A lone arginine stood among the many acidic side chains of the binding site on this target, a thioredoxin domain-containing protein from the Bacteroidota/Chlorobiota group. The binder was a 74-residue minibinder with three helices. Every structure here was computed, and every verdict on binding is a prediction drawn from a modeled interface, not a measurement.

Target sequence: MIEMILRIHKLQSARLLRRTLAFSCVMFVLSLGAHAQALETSTTLGSDAIEDGASWDDMNWVPLDEALENASEDRLVFIYVHATWCPYCGRMNTEILPRSDIQGLLSDHFETVRIDTDSKEQVQYFDQTFTEEEFAAALQNQSLPTVYFMTAEGNVLAHQPGLLPVDVMAKLLEFIGAGAYQTTSFDAFEPTVIPQTEEKP

Starting binder: SQKMIEMIELMQLKKKVRILVKQGDVEGIAEALEIAKERKEQSEDEEVRQRYQRFINRTTHDLKKAIARRLAEQ

In silico complex, binder last:
């Protein structure tokens, strides 16, 4: 966490100039009409229910080269580094990633990439070909699970080793994904997505 | 090549959808989604089909979010 905060500070000054152009596009147009169907959809979902998303394996995982192609200032690359033998990765895969609130934050803000440290499958990083194992080594990965936040230029903005509590994970995803790190600290950031936590298993 | 033409068409559709999402243009996003589904079904290249599927998944999410935002503003 401290290392993540320090890396974010290094990048804040370089990015402020580009962010001033980003957000004049909100047009509040009230639509008159017979769209009463919206109320039915709202009530069906329930605002306080915990809804399961896809299994972690069925999430919209994107190859690294395609993710970098799709990335922009407003959409970073989320890189999940894992291994099948890793117990905390097992908990990430079953307790965190399948949650609809987590998947919503990932879909809202990121291109999602996964890297298995034991995989010989090939990935492309611009002009370079790696196995997934080699790419994890190139990231200087030292522990599992670890998530990396990468820019469209291929630079690691931040990384977070370890399994986080779901509320901290959601806050981190929103903090980086919405660009709040450019104007505030993690501790001061007030997230809008608050995961509902079950009191009992 | 046909694959290259299809990749360029997908790139152009991705750029268009990003603009439509920023505008909150629900109808435009929905139209782009249907175009993507049709192009996926017509493509014989497995990589192109997989790229369209990931784009369809993303765009479906964007459409649902755009609809929800419009309804919250009413």
């Amino acid at each position: 966490m401290i290392e993540m905060i320090l890396r974010i500070h290094k990048l804040q000054s370089a990015r402020l100039l580009r962010r001033t152009l980003a957000f004049s596009c909100v047009m509040f147009v009230l639509s008159l009409g017979a769209h009463a169907q919206a109320l039915e959809t709202s009530t069906t979902l329930g605002s306080d229910a915990i809804e399961d998303g896809a299994s972690w394996d069925d999430m919209n995982w994107v190859p690294l080269d395609e993710a970098l192609e799709n990335a922009s200032e407003d959409r970073l690359v989320f890189i999940y580094v894992h291994a099948t033998w890793c117990p905390y990765c097992g908990r990430m895969n079953t307790e965190i990633l399948p949650r609809s609130d987590i998947q919503g934050l990932l879909s809202d803000h990121f291109e999602t990439v996964r890297i298995d440290t034991d995989s010989k499958e090939q990935v492309q990083y611009f002009d370079q070909t790696f196995t997934e194992e080699e790419f994890a080594a190139a990231l200087q990965n030292q522990s599992l699970p670890t998530v990396y936040f990468m820019t469209a230029e291929g630079n690691v903005l931040a990384h977070q080793p370890g399994l986080l509590p779901v509320d901290v994970m959601a806050k981190l995803l929103e903090f980086i994904g919405a660009g709040a790190y450019q104007t505030t600290s993690f501790d001061a950031f007030e997230p809008t997505v608050i995961p509902q936590t079950e009191e009992k298993p | 090549s046909q694959k290259m033409i299809e990749m360029i068409e997908l790139m152009q559709l991705k750029k268009k959808v990003r603009i439509l999402v920023k505008q909150g243009d629900v109808e435009g996003i929905a139209e782009a989604l249907e175009i993507a589904k049709e192009r996926k079904e017509q493509s014989e290249d497995e990589e192109v089909r997989q790229r369209y599927q990931r784009f369809i998944n993303r765009t479906t999410h964007d459409l649902k979010k755009a609809i929800a935002r419009r309804l919250a503003e009413q």

Step 1 combined Arg18Met, Glu73Pro and Gln74Pro. The binder's Arg18, on helix 1, had hydrogen-bonded to the backbone of target Asn70 while lying near the like charge of target Arg75. At the binder's tail, Glu73 had grazed target Leu30 and Gln74 had made no lasting contact. These replacements were predicted to make it bind worse than the starting design, which remained the current lead. The pose moved, and none of the new residues engaged the target. The lost hydrogen bond or a proline-frayed helix end may have contributed.

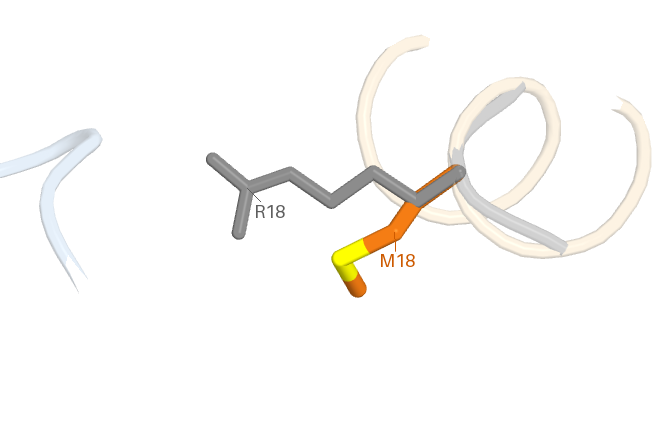
Arg18Met, with the old binder overlaid on the new pose and no target residue near enough to draw; close-ups show old side chains in gray, new ones in orange and target residues in blue. Dashes in these pictures mark polar contacts in a single prediction; some don't hold up in repeat predictions, and the text doesn't count them.

Step 2 made Arg51Gly and Lys65Glu on helix 3. Arg51 had rested against target Glu66 and formed a salt bridge with Glu69, while Lys65 had paired with target Asp108. The pair amounted to a large downgrade in predicted binding, and no reliable pose emerged. Glycine has no side chain to reach the acids, and glutamate would probably repel Asp108.

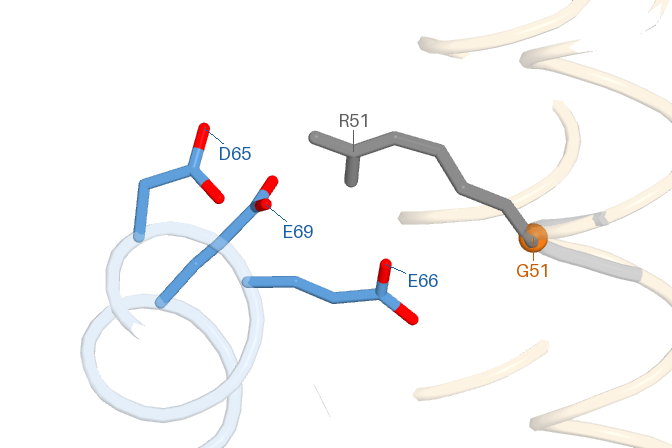
Arg51Gly overlaid on the earlier pose, with target Asp65, Glu66 and Glu69.

Step 3 introduced Arg58Gln and Ile67Lys, both on helix 3. Arg58 had bridged to target Glu111 and hydrogen-bonded to the backbone of Ser107 and Phe110, but it had also pressed against the positive Arg75. Ile67 had no lasting contact. Following these replacements, the complex was predicted to be more stable, and this design became the current lead. In a shifted pose, Gln58 kept the bond to Ser107 and gained one to Arg75, while Lys67 stayed free. Turning repulsion into a hydrogen bond plausibly outweighed the lost salt bridge, though Lys67 may have helped too.

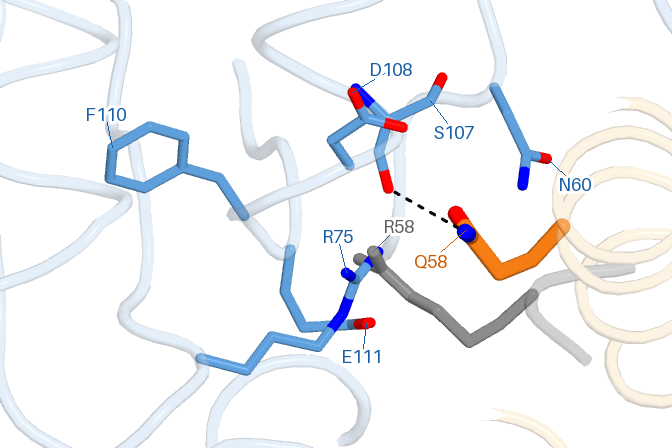
Arg58Gln among target residues including Arg75, Ser107, Phe110 and Glu111.

Step 4 brought Met11Lys on helix 1, with Phe55Ala and Lys64Asn on helix 3. None of the old residues had touched the target consistently. The variant performed better than the current lead in the predictions and took its place, carrying all five replacements forward. Lys11 formed a salt bridge with target Glu69, Ala55 and Asn64 made no lasting contact, and the adjusted pose returned the binder's Arg18 to the neighborhood of target Arg75. The new charge pair was the most visible explanation, but its effect was not isolated.

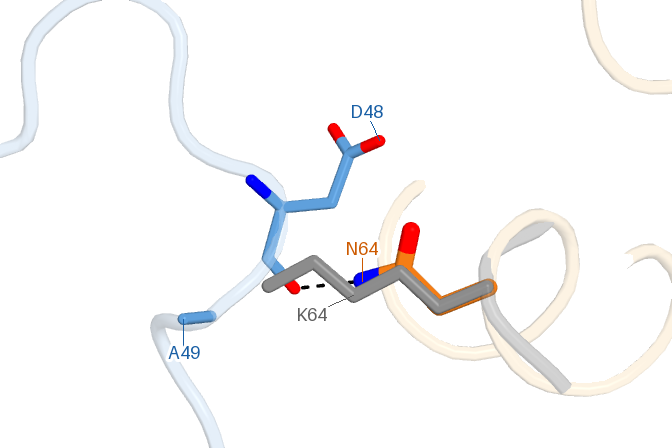
Lys64Asn near target Asp48 and Ala49, with the old binder overlaid on the new pose.

Step 5 applied Arg54Val, Gln58Phe and His61Met. Arg54 had lain across target Asn60, Val62, Pro63 and Glu66, with a backbone hydrogen bond to Asn60 and a salt bridge to Glu66. Gln58 had bonded to target Arg75 and Ser107, and His61 had hydrogen-bonded to target Glu51 and Asp108 while leaning on Ser107. Predicted binding deteriorated sharply, leaving no dependable pose. Hydrophobic side chains presumably could not satisfy these polar partners.

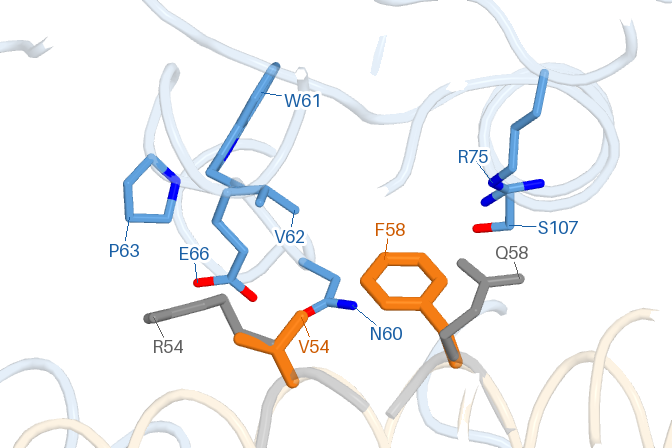
Arg54Val and Gln58Phe overlaid on the earlier pose, with target residues including Asn60, Glu66, Arg75 and Ser107.

Step 6 made Arg39Gln on helix 2 and Glu44Gln in the following loop, where neither residue had engaged the target. The binder was predicted to bind about as before, and the current lead was kept. The pose shifted, but both glutamines stayed uninvolved, suggesting that these charges mattered little to the interface.

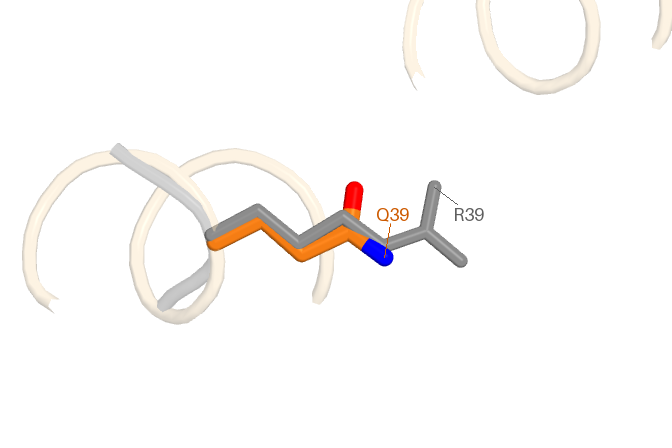
Arg39Gln, with no target residue close enough to draw.

Step 7 combined Arg18Asn, Lys22Arg and Asn57Pro. Arg18 had sat near target Arg75, Lys22 had formed a salt bridge with target Asp74, and Asn57 had nestled against target Asn60 with a hydrogen bond. Together they were a steep downgrade to modeled binding. Asn18 made no lasting contact, Arg22 only brushed Asp74, and Pro57 scarcely reached Asn60. As the pose moved, the binder's His61 met target Gly104, but its Arg54 no longer packed against Asn60. Proline cannot donate a backbone hydrogen bond, so it may have distorted helix 3, compounding the lost salt bridge.

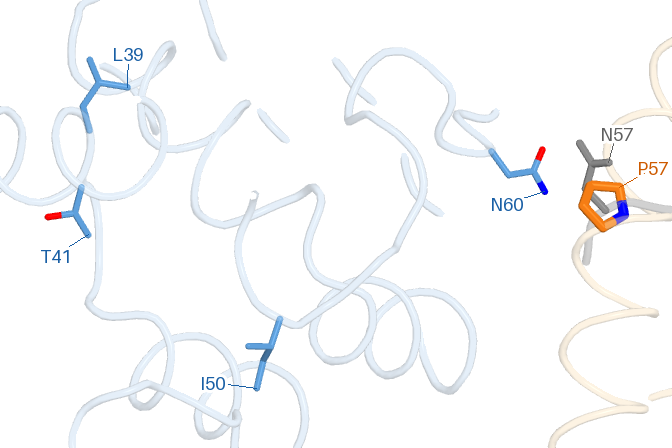
Asn57Pro beside target Leu39, Thr41, Ile50 and Asn60.

Step 8 introduced Ile19Thr on helix 1 and Ile35Thr on helix 2, replacing residues with no regular target contact. Afterwards, the complex was predicted to be about equally stable, and the current lead stood. Neither threonine engaged the target in the shifted pose, which probably explained why the added polarity was tolerated.

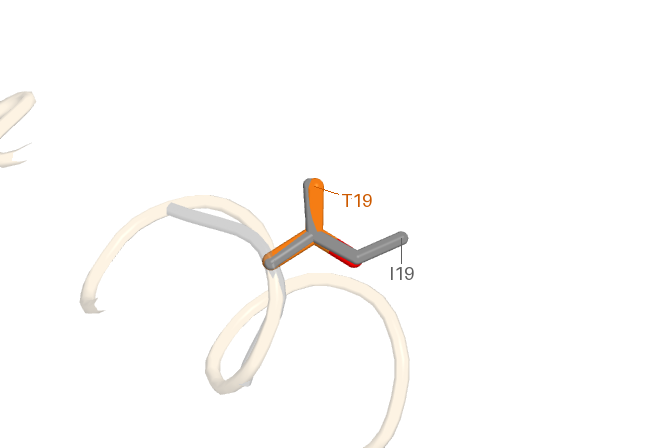
Ile19Thr, with the old binder overlaid on the new pose and no target residue within drawing range.

Step 9 paired Gln53Pro with Gln58Met. Gln53 had made no lasting contact, whereas Gln58 had hydrogen-bonded to target Arg75 and the backbone of Ser107. The variant performed far worse than the current lead in the predictions and could not be placed with confidence. Methionine approximates glutamine's length but lacks its amide, and a proline could have kinked the main binding helix. Either might have been enough.

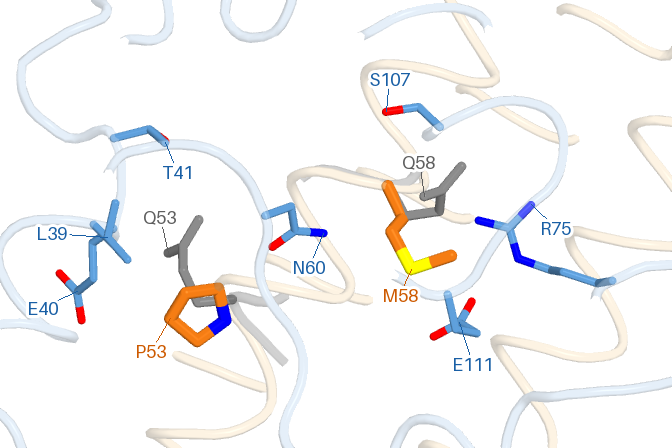
Gln58Met and Gln53Pro overlaid on the earlier pose, with target residues including Thr41, Asn60, Arg75 and Ser107.

Step 10 made Lys14Asp, Arg49Pro and Arg51Glu. Lys14 had lain against target Asn70 and hydrogen-bonded to it, Arg49 had been free, and Arg51 had formed salt bridges with target Asp65, Glu66 and Glu69. Computed binding fell steeply, with no trustworthy pose. Glu51 on the binder would have faced an acidic cluster, so repulsion was a likely cause, alongside the extra acid at position 14 and the proline in helix 3.

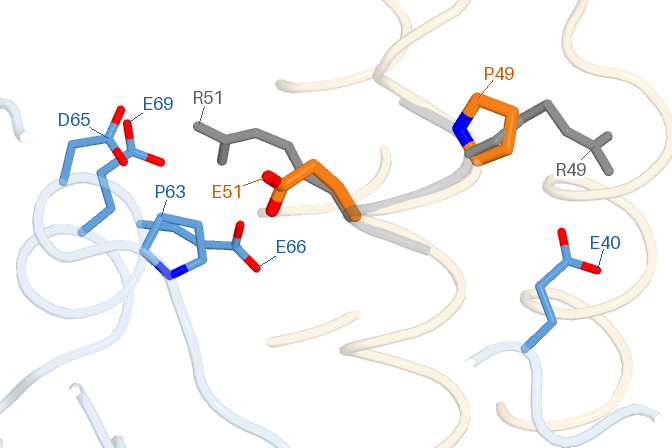
Arg51Glu and Arg49Pro overlaid on the earlier pose, with target residues including Asp65, Glu66 and Glu69.

Step 11 applied Glu9Gln on helix 1 and Ile29Leu on helix 2, neither at a point of sustained contact. The binder was expected to bind much the same, so the current lead was retained. Despite some movement of the pose, both new residues stayed out of the interface, as might be expected of conservative changes there.

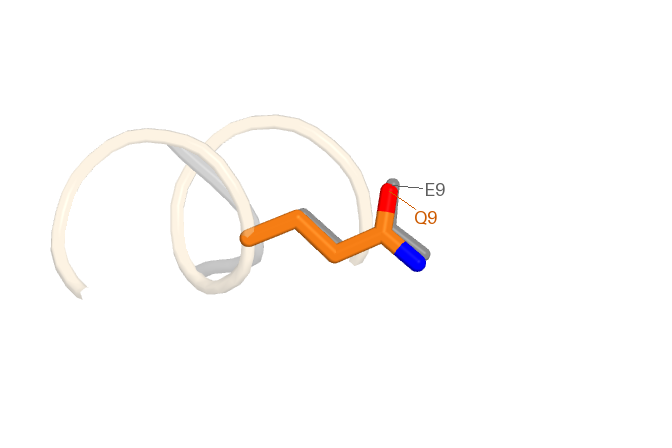
Glu9Gln, with no target residue near enough to show.

Step 12 combined Lys11Tyr, Glu46Met and Gln58Thr. Lys11 had paired with target Glu69, Glu46 had been unengaged, and Gln58 had linked target Arg75 and Ser107. The set was a major downgrade to predicted binding. Tyr11 and Met46 found no lasting partner, Thr58 hydrogen-bonded to target Asn60 instead, and the binder's His61 met target Gly104 in an altered pose. Tyrosine lacked the charge for Glu69, and threonine was probably too short to reproduce glutamine's bonds.

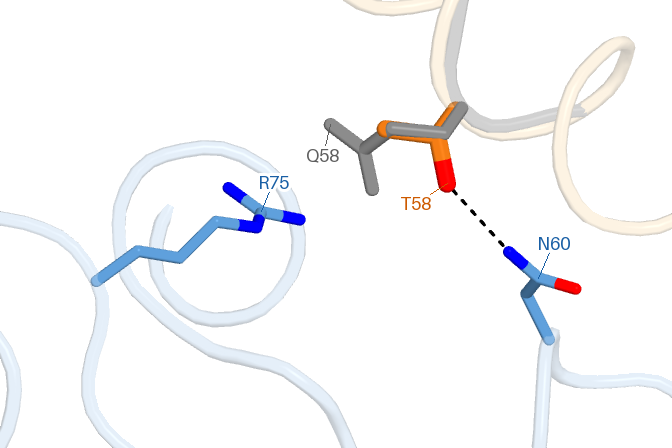
Gln58Thr with target Asn60 and Arg75, the old binder overlaid on the new pose.

Step 13 introduced Lys11Ala, Glu46Met and Asn57Gln. Lys11 had bridged to target Glu69, Glu46 had no steady partner, and Asn57 had hydrogen-bonded to target Asn60. Following these replacements, the modeled complex was much less stable. Ala11 and Met46 were unengaged, Gln57 touched Asn60 without the hydrogen bond, and His61 again shifted against target Gly104. The longer amide may have fitted poorly. Steps 12 and 13 both pointed to the value of Lys11, but both also carried Glu46Met, so the cause remained uncertain.

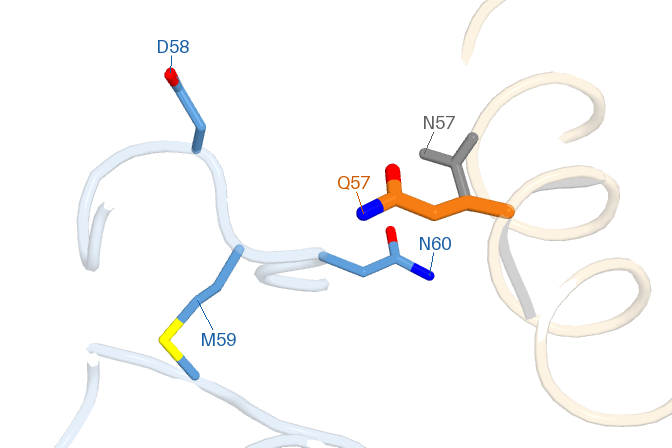
Asn57Gln with target Asp58, Met59 and Asn60, the old binder overlaid on the new pose.

Step 14 paired Lys14Arg with Arg18Leu. Lys14 had hydrogen-bonded to target Asn70, and Arg18 had been close to target Arg75. The variant was predicted to perform on par with the current lead and was not carried forward. In the shifted pose, Arg14 still touched Asn70 but lost the hydrogen bond, bridged to target Glu111 and approached Arg75, which Leu18 only skimmed. The repulsion seemed to have moved from one binder position to another, with gains and losses roughly canceling.

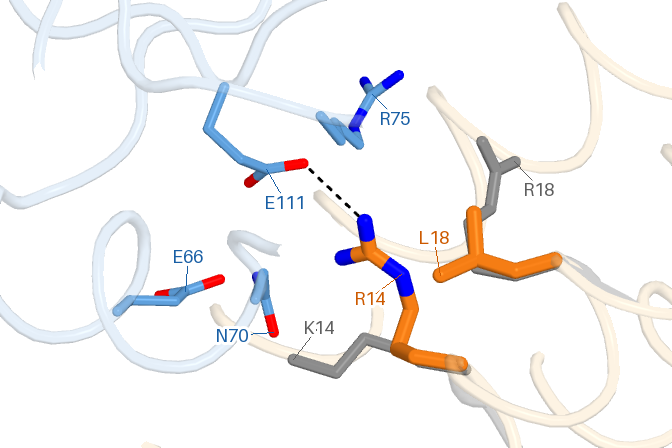
Lys14Arg and Arg18Leu with target Glu66, Asn70, Arg75 and Glu111.

Step 15 made Gln2Lys, Gln58Arg and Asn64Glu. Of the old residues, only Gln58 had held the target, through Arg75 and the backbone of Ser107. Predicted binding declined relative to the current lead. The pose shifted, and Arg58 recovered its bonds to target Ser107, Phe110 and Glu111 but again crowded Arg75. Lys2 and Glu64 made no lasting contact. As in step 3, the like-charge encounter seemed to cost more than the added bonds returned.

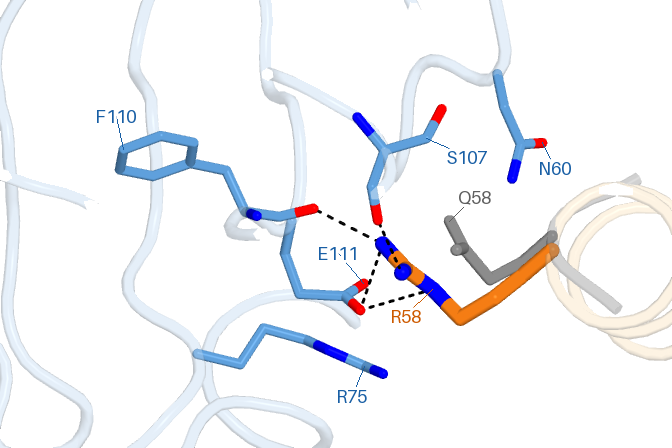
Gln58Arg with target Asn60, Arg75, Ser107, Phe110 and Glu111.

Step 16 applied Arg51Asp and Asn57Glu. Arg51 had engaged target Asp65, Glu66 and Glu69, and Asn57 had bonded to target Asn60. The binder was predicted to bind far worse, and its placement became unreliable. Both replacements brought negative charge to an acidic surface. Glycine, glutamate and aspartate at binder position 51 had each accompanied a collapse, suggesting a need for positive charge, although none was tested alone.

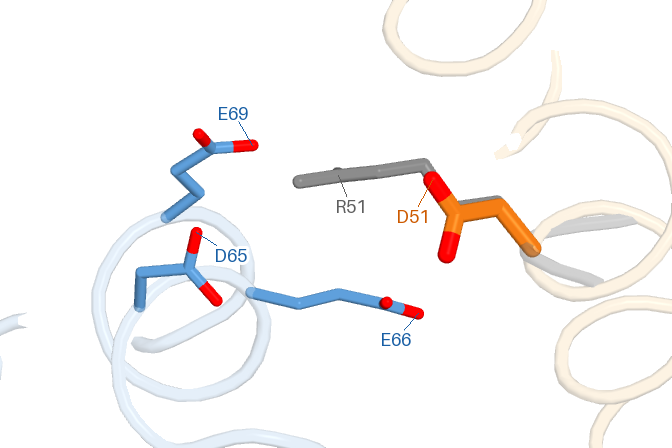
Arg51Asp overlaid on the earlier pose, with target Asp65, Glu66 and Glu69.

Step 17 introduced Gln58Arg and Asn64Glu while leaving Gln2 alone. Gln58 had bonded to target Arg75 and Ser107, and Asn64 had been free. This was a downgrade to expected binding. Arg58 made the same contacts as in step 15, including the close approach to Arg75, and Glu64 stayed unengaged as the pose moved. Gln2Lys was therefore not needed for the decline, but Arg58 could not be separated from the added acid at position 64.

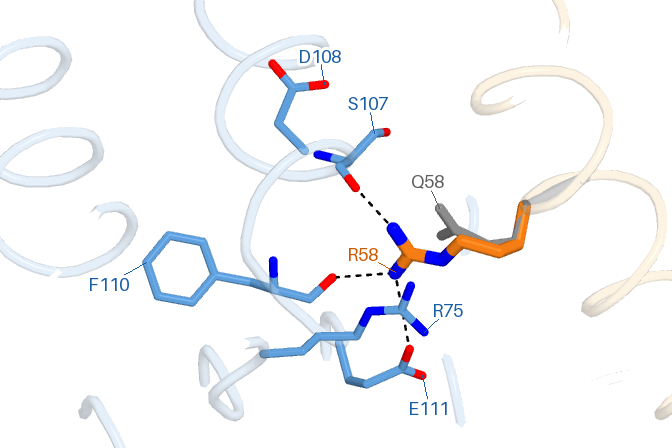
Gln58Arg with target Arg75, Ser107, Asp108, Phe110 and Glu111.

Step 18 combined Lys11Arg, Arg54Gln and Lys65His. Lys11 had paired with target Glu69, Arg54 had spanned the target's Asn60 loop and bridged to Glu66, and Lys65 had paired with target Asp108. Following these replacements, the complex was predicted to be far less stable, with no convincing pose. Arg11 preserved its charge, but glutamine and a mostly neutral histidine would have given up salt bridges, making them the likelier causes.

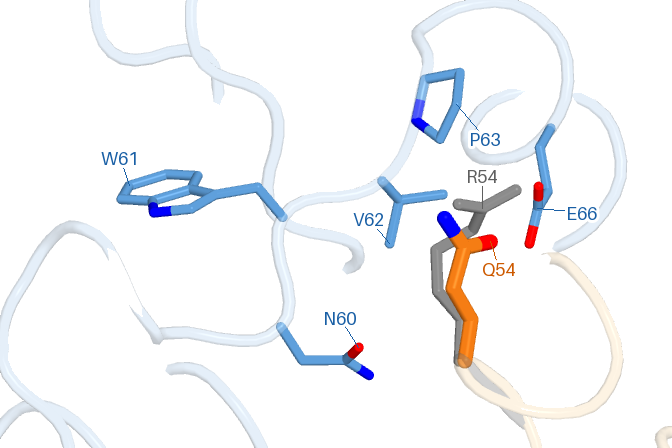
Arg54Gln overlaid on the earlier pose, with target Asn60, Trp61, Val62, Pro63 and Glu66.

The best design overall came from step 4 and carried Met11Lys, Phe55Ala, Arg58Gln, Lys64Asn and Ile67Lys. Its predicted binding was far better than that of the start, and its interface was modeled with confidence.

Final binder: SQKMIEMIELKQLKKKVRILVKQGDVEGIAEALEIAKERKEQSEDEEVRQRYQRAINQTTHDLNKAKARRLAEQ

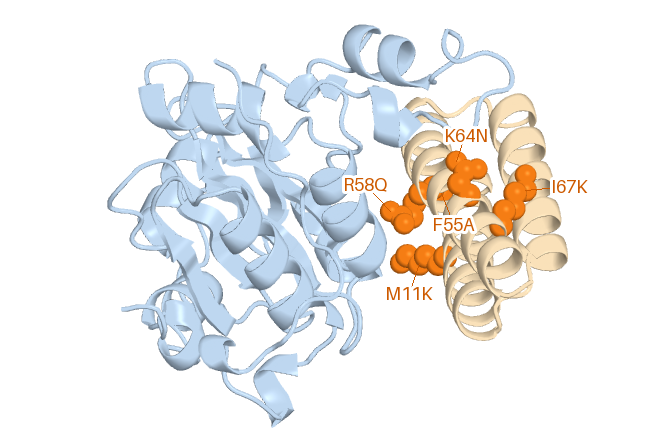
The whole final complex, with the target in pale blue, the binder in pale orange and side chains that differ from the start as orange spheres.

The predictions favored a binder that met the target's acids with long, positive side chains. On helix 3, Arg51 faced target Asp65, Glu66 and Glu69, Arg54 covered the Asn60 loop and reached Glu66, and Lys65 paired with Asp108. On helix 1, Lys11 met target Glu69, Lys22 met Asp74 and Lys14 bonded to Asn70. Between the charges of helix 3, the models favored polar side chains of suitable length: Asn57 for target Asn60, His61 for target Glu51 and Asp108, and a neutral Gln58 beside target Arg75.

Because the replacements came in groups, these preferences remained inferences. Positions away from the interface, such as 9, 19, 29, 35, 39 and 44, tolerated mild changes. The predictions argued against acids facing the acidic patches, prolines within helix 3, hydrophobic replacements for its hydrogen-bonding residues, and a positive charge at position 58 pressed against the target's Arg75.